Client: The target is a metal ABC transporter ATPase from Burkholderiaceae: MGVGMQIAYLGFAGSAALEAEAGAQLVRLDRFRALISGCHLAIEALHTGNGRRAYDVRLDLITRGNELRPVQRCVGEDAKEAMCRAFTEAERALLALQNGQGKGTAATSPALEPGPHAHH

The starting nanobody is: QLQLQESGPGLVKPSETLSLTCTVSGGSISDDDAAWGWIRQPPGKGLEWIGHIYYTGIAFFEPSLENRVTISVDTSKNQFSLKLSSVTAADTAVYYCARFDHLTPEEHRGQGTLVTVSS

Predicted starting complex, target first:
């Protein structure tokens, strides 16, 4: 089961080029399919004082446990470049999560018993 | 200090619309770094994400709820809201509003409000 993506645009209609780039960037997350089920990509066109457009790119990860984990937003005048940075940050966060989770059965014991040690 | 407080009816009849408002104080809802959302905990079950919205209007929803859920923002009142239509007993839960950001794995939540779906 692959990683799903929802995309939203605000302040502009998007483009076929942005859709293609988003699909290419999503491939980067496929190796983390055990950790996440999907992501939400939001791209907003910003009004700047210099007459150029900037783009605010947000990427939210949805874990297999149904937790929302936002990635730090990325702003830039090149929407593709800002998107690439957002996916790079997602990869870094997922690698850290994978390494922390994969080093062991960390904070969760396979045989957790009700209330044996609520105090520490 | 940022605070979120849920408000709305605690009892909703089946087939009607559950409607909640979250009032944000000690900070602004017009925050470029934040997503504002709703989660719930049905009795005896874990937390379920319902959806979230950025103050600019962009929203995302849990796919299984997408056809019944609306989340909206009123920046002038520093509030955001949840509407969940066509409710059944399965929608009985404690509902929390929350702020999500990338800086911490824990979201900031309100205290929660129990909504019971019952005749």
């Amino acid at each position: 089961m692959g990683v799903g993506m929802q995309i939203a645009y605000l302040g502009f209609a998007g483009s076929a080029a942005l859709e293609a780039e988003a699909g290419a960037q999503l491939v980067r997350l496929d190796r983390f399919r055990a950790l996440i089920s999907g992501c939400h990509l939001a791209i907003e066109a910003l009004h700047t004082g210099n007459g150029r457009r900037a783009y605010d790119v947000r990427l939210d990860l949805i874990t297999r446990g149904n937790e929302l984990r936002p990635v730090q937003r990325c702003v830039g005048e090149d929407a593709k470049e800002a998107m690439c940075r957002a996916f790079t940050e997602a990869e870094r966060a997922l690698l850290a999560l994978q390494n922390g989770q994969g080093k062991g059965t960390a904070a969760t014991s396979p045989a957790l018993e009700p209330g044996p040690h609520a105090h520490h | 200090q940022l605070q979120l407080q849920e408000s709305g009816p605690g009892l909703v009849k089946p087939s009607e619309t559950l409607s909640l408002t979250c009032t944000v104080s000690g900070g602004s809802i017009s925050d470029d770094d934040a997503a504002w959302g709703w989660i719930r905990q049905p009795p005896g079950k874990g937390l379920e994400w319902i959806g979230h919205i950025y103050y600019t209007g962009i929203a995302f929803f849990e796919p299984s709820l997408e056809n019944r859920v609306t989340i909206s923002v009123d920046t002038s009142k520093n509030q955001f809201s949840l509407k969940l239509s066509s409710v059944t007993a399965a929608d009985t839960a404690v509902y929390y509003c929350a702020r999500f950001d990338h800086l911490t794995p824990e979201e900031h939540r309100g205290q929660g409000t129990l909504v019971t779906v019952s005749s």

Consultant: Every structure and effect discussed here comes from computational prediction, and no binding has been measured.

Client: Numbering each chain sequentially, would Tyr54Thr in CDR2 leave the nanobody binding the target any differently?

Consultant: Yes, more weakly, by prediction. Neither version is placed reliably on the target, so contacts cannot explain the cost of trading an aromatic ring for a small side chain. The starting design remains our template, the best design so far.

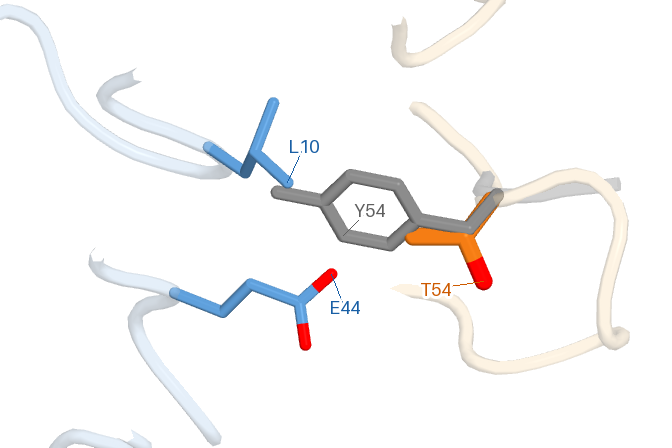
Tyr54Thr near target Leu10 and Glu44, with the old side chain gray, the new one orange and target residues blue. The close-ups each come from a single predicted structure, whose polar contacts are dashed; only those that persist from model to model count as bonds in the text.

Client: Is the Asp32Gln variant, in CDR1, a weaker or stronger partner?

Consultant: Stronger, the prediction suggests. The binder now settles into a defined pose, with Gln32 making a backbone hydrogen bond to target Arg58. The mutation removes a negative charge and lengthens the side chain, but a backbone bond does not require glutamine, so the benefit may be indirect. Gln32 joins the template.

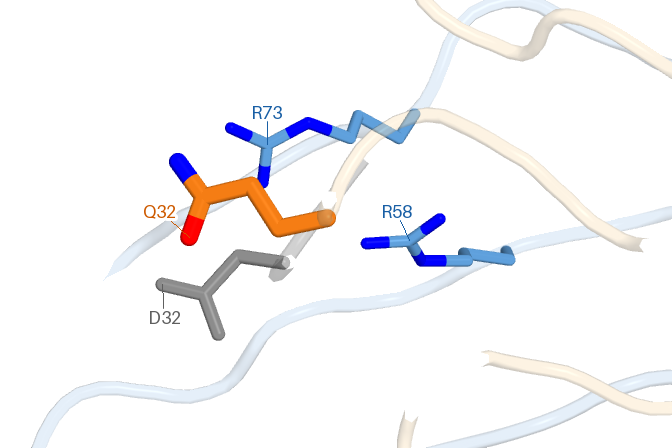
Asp32Gln with target Arg58 and Arg73.

Client: Which direction does affinity move with His102Arg in CDR3?

Consultant: Sharply downward, as modelled. The template's His102 lies against target Arg58 and Pro70, hydrogen bonds to Asp60 and pairs backbone to backbone with Arg73. With arginine, the pose becomes uncertain. Arginine could in principle pair with Asp60, but it may be too long, and its charge may be unwelcome near the target's arginines.

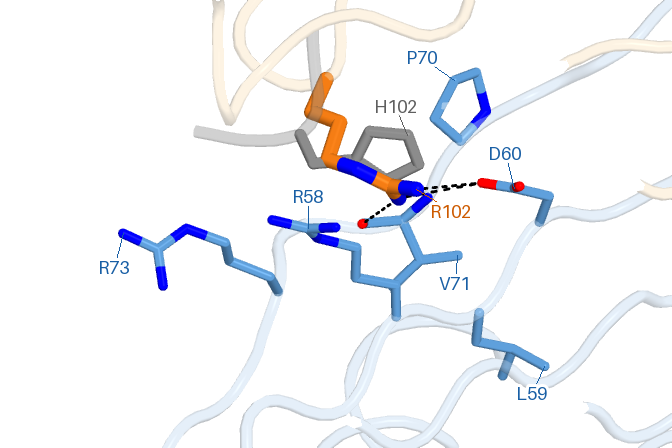
His102Arg with target Arg58, Asp60, Pro70 and Arg73.

Client: Describe the change in predicted affinity from Tyr54Trp.

Consultant: Predicted affinity rises greatly. Binder Tyr54 rests on target Ala42 and Arg58 and hydrogen bonds to Asp60. Tryptophan keeps only the Arg58 contact, and the backbone bond from binder Gln32 to Arg58 also goes. The broader ring may make a better surface for the arginine, which would fit threonine's poorer showing, though the contacts alone do not explain the gain. The template now carries Asp32Gln/Tyr54Trp.

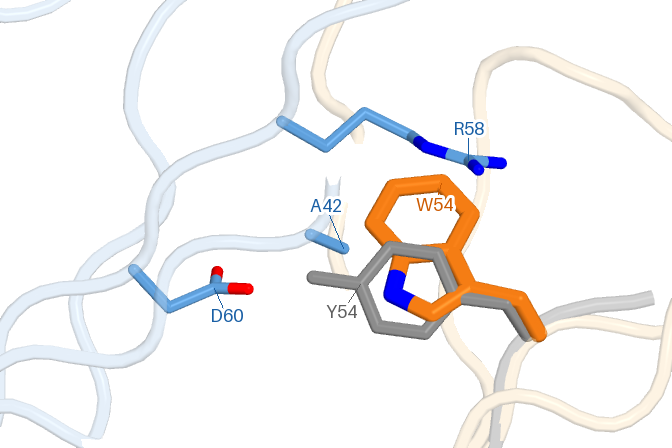
Tyr54Trp with target Ala42, Arg58 and Asp60.

Client: Would Asp33Ser in CDR1 bind any differently from that template?

Consultant: Yes, it is predicted to bind far more weakly. Binder Asp33 forms a salt bridge with target Arg73. Serine is polar but shorter and uncharged, and the variant has no dependable placement. The charge pair probably helps anchor this loop, and Asp33 stays.

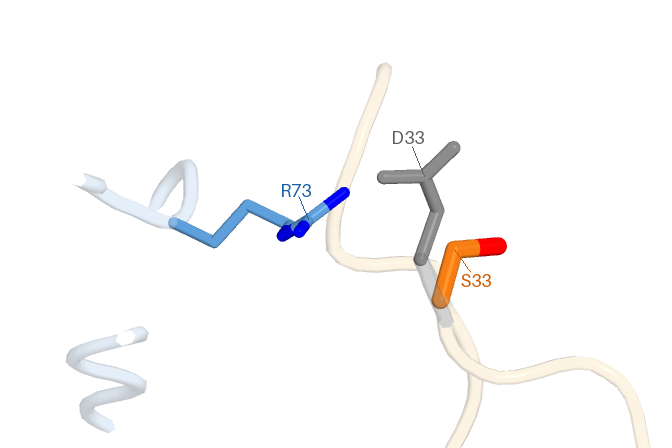
Asp33Ser with target Arg73.

Client: Does Phe60Leu in CDR2 make a weaker or stronger partner?

Consultant: Much weaker, it appears from the prediction. Binder Phe60 covers target Gln6, Ala8, His40 and Ala42, a patch spanning two strands. With leucine, no clear binding mode emerges. The small alanines plausibly leave a shallow surface that a flat ring covers better than a branched side chain can.

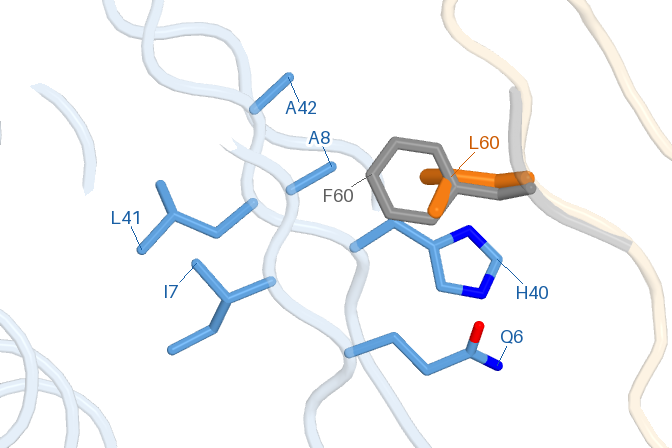
Phe60Leu with target Gln6, Ala8, His40 and Ala42.

Client: Which way does affinity go with His102Lys?

Consultant: Predicted affinity goes steeply down. In this template, His102 hydrogen bonds to target Asp60, sits against Asp60 and Pro70, and keeps its backbone pairing with Arg73. Lysine, like arginine, leaves the pose unresolved. A flexible positive side chain seems no substitute for a compact ring that can both pack and hydrogen bond.

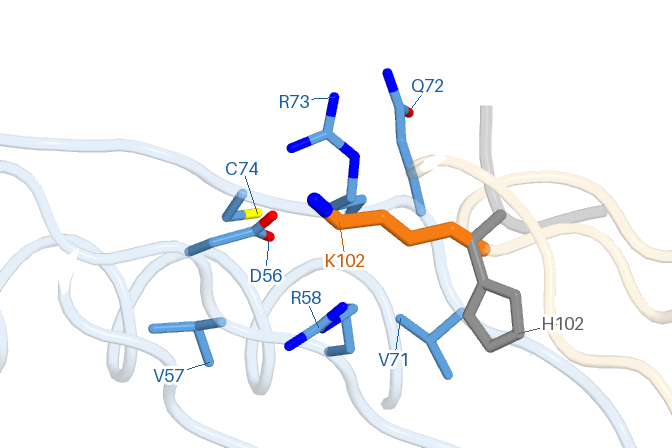
His102Lys with target Arg58, Val71, Gln72 and Arg73.

Client: What happens to predicted affinity with Phe60Ile?

Consultant: It falls a long way. The ring lying across target Gln6, Ala8, His40 and Ala42 is gone, and the isoleucine variant cannot be positioned with confidence. Together with leucine, this suggests that hydrophobicity alone is insufficient and that the patch favors phenylalanine's size and flatness.

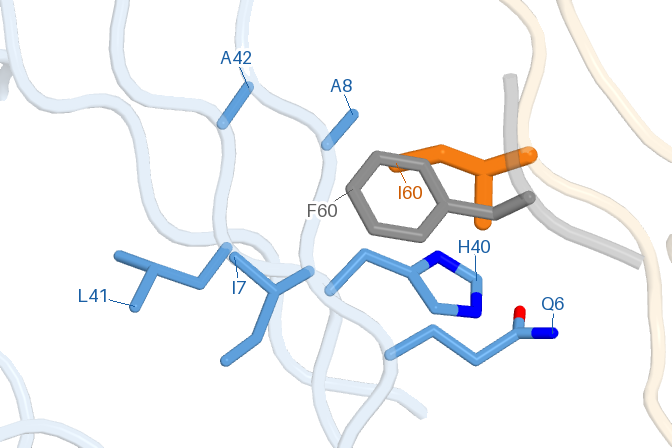
Phe60Ile with target Gln6, Ala8, His40 and Ala42.

Client: Would Thr56Ile in CDR2 change how the binder holds the target?

Consultant: Yes, the modelled binding is far weaker. Binder Thr56 touches target Leu10, so a more hydrophobic neighbor might seem suitable, yet isoleucine leaves no trustworthy pose. Both side chains branch at the same carbon, which points to the added bulk or the missing hydroxyl as the likely cause.

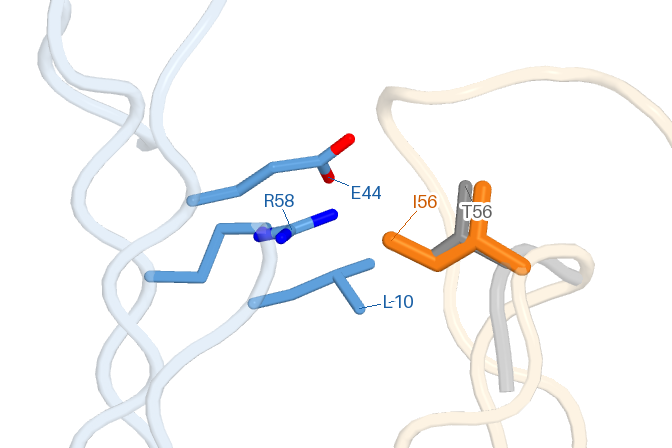
Thr56Ile with target Leu10, Glu44 and Arg58.

Client: Is Phe100Trp, in CDR3, a weaker or stronger partner?

Consultant: Far weaker, by prediction. Either ring lies against target Leu68 and Pro70. The variant even adds contacts: binder Gln32 regains its backbone bond to target Arg58, binder His102 meets that same arginine, and binder Leu47 meets target Glu67. These contacts do not explain the drop, although the larger ring may fit awkwardly. The template keeps Phe100.

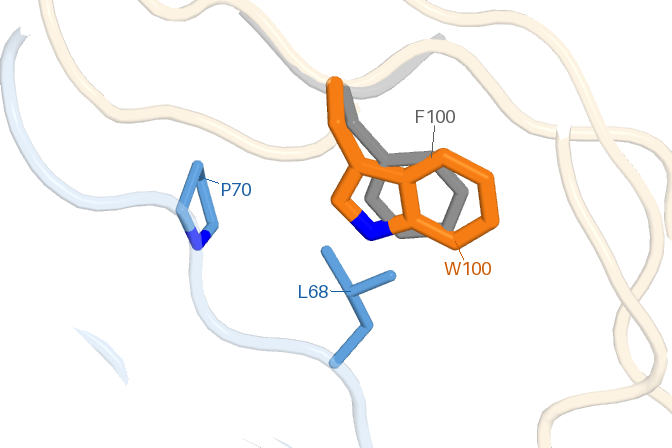
Phe100Trp with target Leu68 and Pro70.

Client: With Trp54 now in the template, which direction does His102Arg move affinity?

Consultant: Far downward again in the prediction. Histidine's hydrogen bond to target Asp60, its packing against Asp60 and Pro70, and its backbone pairing with Arg73 give way to an uncertain pose. The preference for histidine holds with either tyrosine or tryptophan at binder position 54.

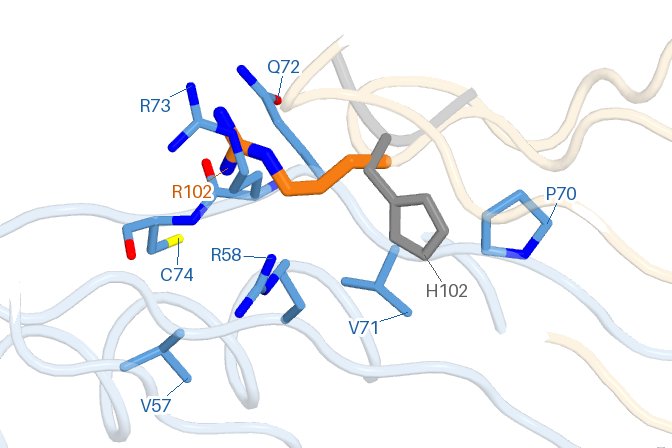
His102Arg with target Arg58, Pro70, Gln72 and Arg73.

Client: Describe what Thr56Leu does to predicted affinity.

Consultant: It falls heavily. Threonine rests against target Leu10, whereas the leucine variant finds no settled position. Leucine branches differently from isoleucine and fares poorly too, so binder position 56 probably needs a small side chain, a hydroxyl or both.

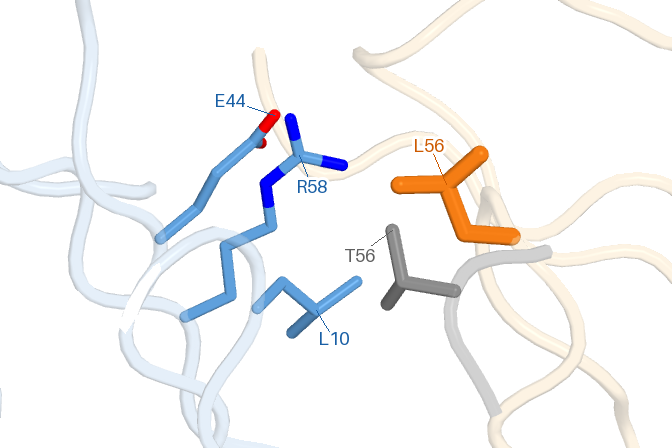
Thr56Leu with target Leu10, Glu44 and Arg58.

Client: Would Pro105Gly in CDR3 bind any differently from the template?

Consultant: Yes, it is expected to bind much more weakly. Binder Pro105 fits against target Pro70, Val71 and Gln72, while glycine only grazes Pro70. Binder His102 also stops packing against target Asp60, and a new backbone hydrogen bond from binder Phe61 to target Gln6 does not make up the difference. Proline likely supplies both contact surface and loop stiffness.

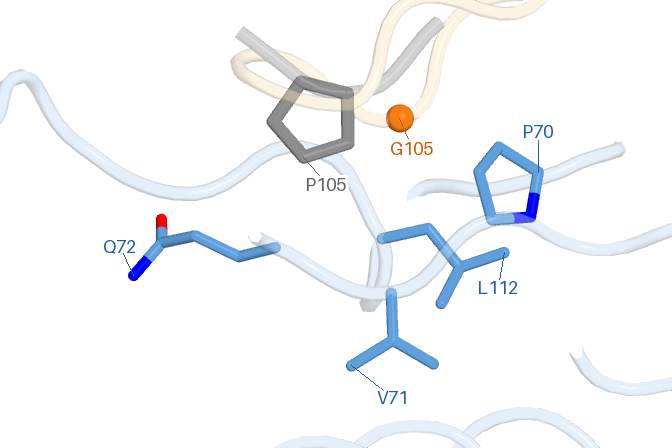
Pro105Gly with target Pro70, Val71 and Gln72.

Client: Is the Phe100Tyr variant a weaker or stronger partner?

Consultant: Stronger, according to the prediction. Tyrosine keeps the packing against target Leu68 and Pro70, and binder Phe60 now reaches target Ile7 as well. Unlike tryptophan, tyrosine preserves the single ring, which may be the size this spot accepts. Its hydroxyl shows no hydrogen bond to the target, so the gain may reflect a subtle change in seating. Tyr100 enters the template.

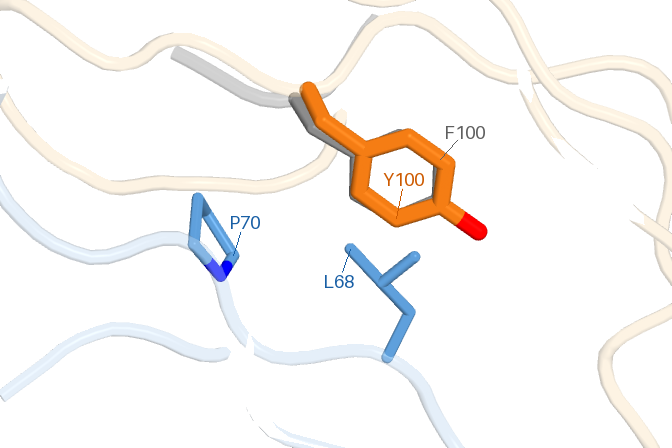
Phe100Tyr with target Leu68 and Pro70.

Client: On this template, which way does affinity move with Pro105Gly?

Consultant: Computed affinity again moves sharply downward. Proline's contact with target Pro70, Val71 and Gln72 shrinks to a light brush with Pro70, and binder His102 again loses its packing against target Asp60. The repetition suggests that Pro105 helps position the nearby histidine.

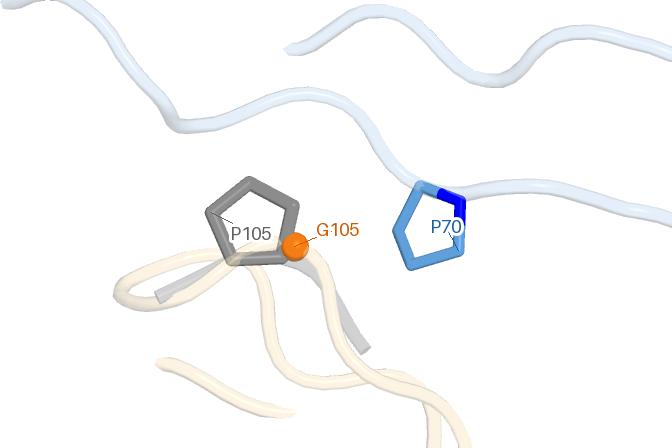
Pro105Gly with target Pro70.

Client: How does predicted affinity respond to Gln32Asp, which restores the starting residue?

Consultant: It holds about steady. Here binder Gln32 leans on target Arg73, while aspartate only skims Arg58 and Arg73. Glutamine helps in the starting design, but seems to matter less with Trp54 and Tyr100 present, perhaps because the rest of the interface now holds the pose. The template keeps Gln32.

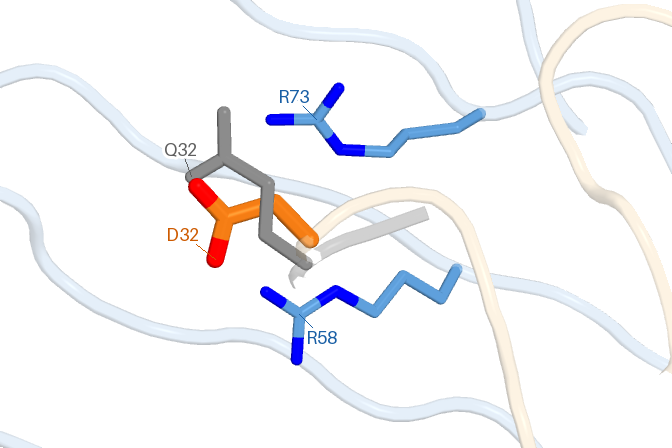
Gln32Asp with target Arg58 and Arg73.

Client: Would Glu106Leu in CDR3 leave binding any different?

Consultant: Yes, far weaker, as predicted. Binder Glu106 makes only glancing contact with target Pro70, yet with leucine the pose is no longer reliable. So slight a contact does not explain the loss. Glutamate's charge or polarity may support the loop's conformation, and it stays.

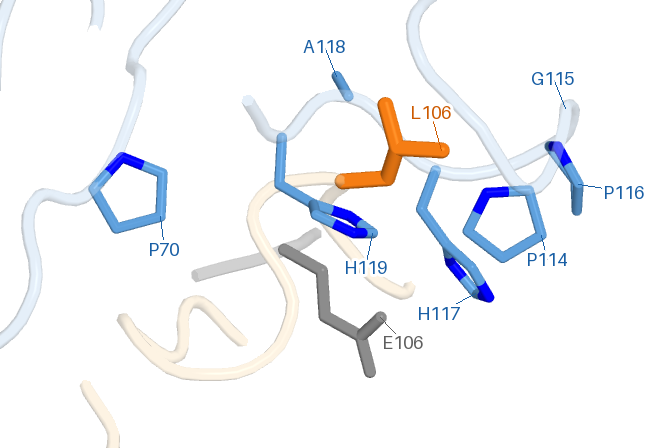
Glu106Leu with target Pro70 and the stretch from Pro114 to His119.

Client: Which design comes out best overall?

Consultant: Asp32Gln/Tyr54Trp/Phe100Tyr, which has a confidently modelled interface and is predicted to bind far more strongly than the start. Its sequence is: QLQLQESGPGLVKPSETLSLTCTVSGGSISDQDAAWGWIRQPPGKGLEWIGHIWYTGIAFFEPSLENRVTISVDTSKNQFSLKLSSVTAADTAVYYCARYDHLTPEEHRGQGTLVTVSS

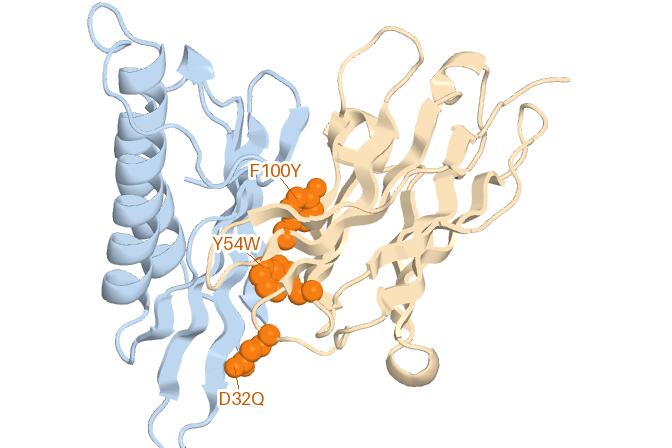
The whole final complex, with the target pale blue, the binder pale orange and the side chains that differ from the start as orange spheres.

Client: What does this target want from a binder?

Consultant: The predictions favor aromatic rings across its strands, each sized to its site. On the binder, that means tryptophan at 54 against target Arg58, phenylalanine at 60 over the patch around target Ala8 and Ala42, and tyrosine at 100 on target Leu68 and Pro70. They also favor binder Asp33 for its salt bridge to target Arg73, His102 for its hydrogen bonds to target Asp60 and Arg73, a small Thr56 beside target Leu10, and a rigid Pro105 along target Pro70 to Gln72.

Binder Trp49 and His52 both lie against target His40 and Leu68, with His52 also hydrogen bonding to Asp60, and binder Phe61 makes a backbone bond to target Gln6. No variant tests those positions.

The predictions argue against threonine at binder position 54, leucine or isoleucine at 56 or 60, tryptophan at 100, long positive side chains at 102, serine at 33 and glycine at 105. Position 32 accepts glutamine or aspartate once the rest is in place, while glutamate is strongly favored over leucine at 106 even though it hardly meets the target.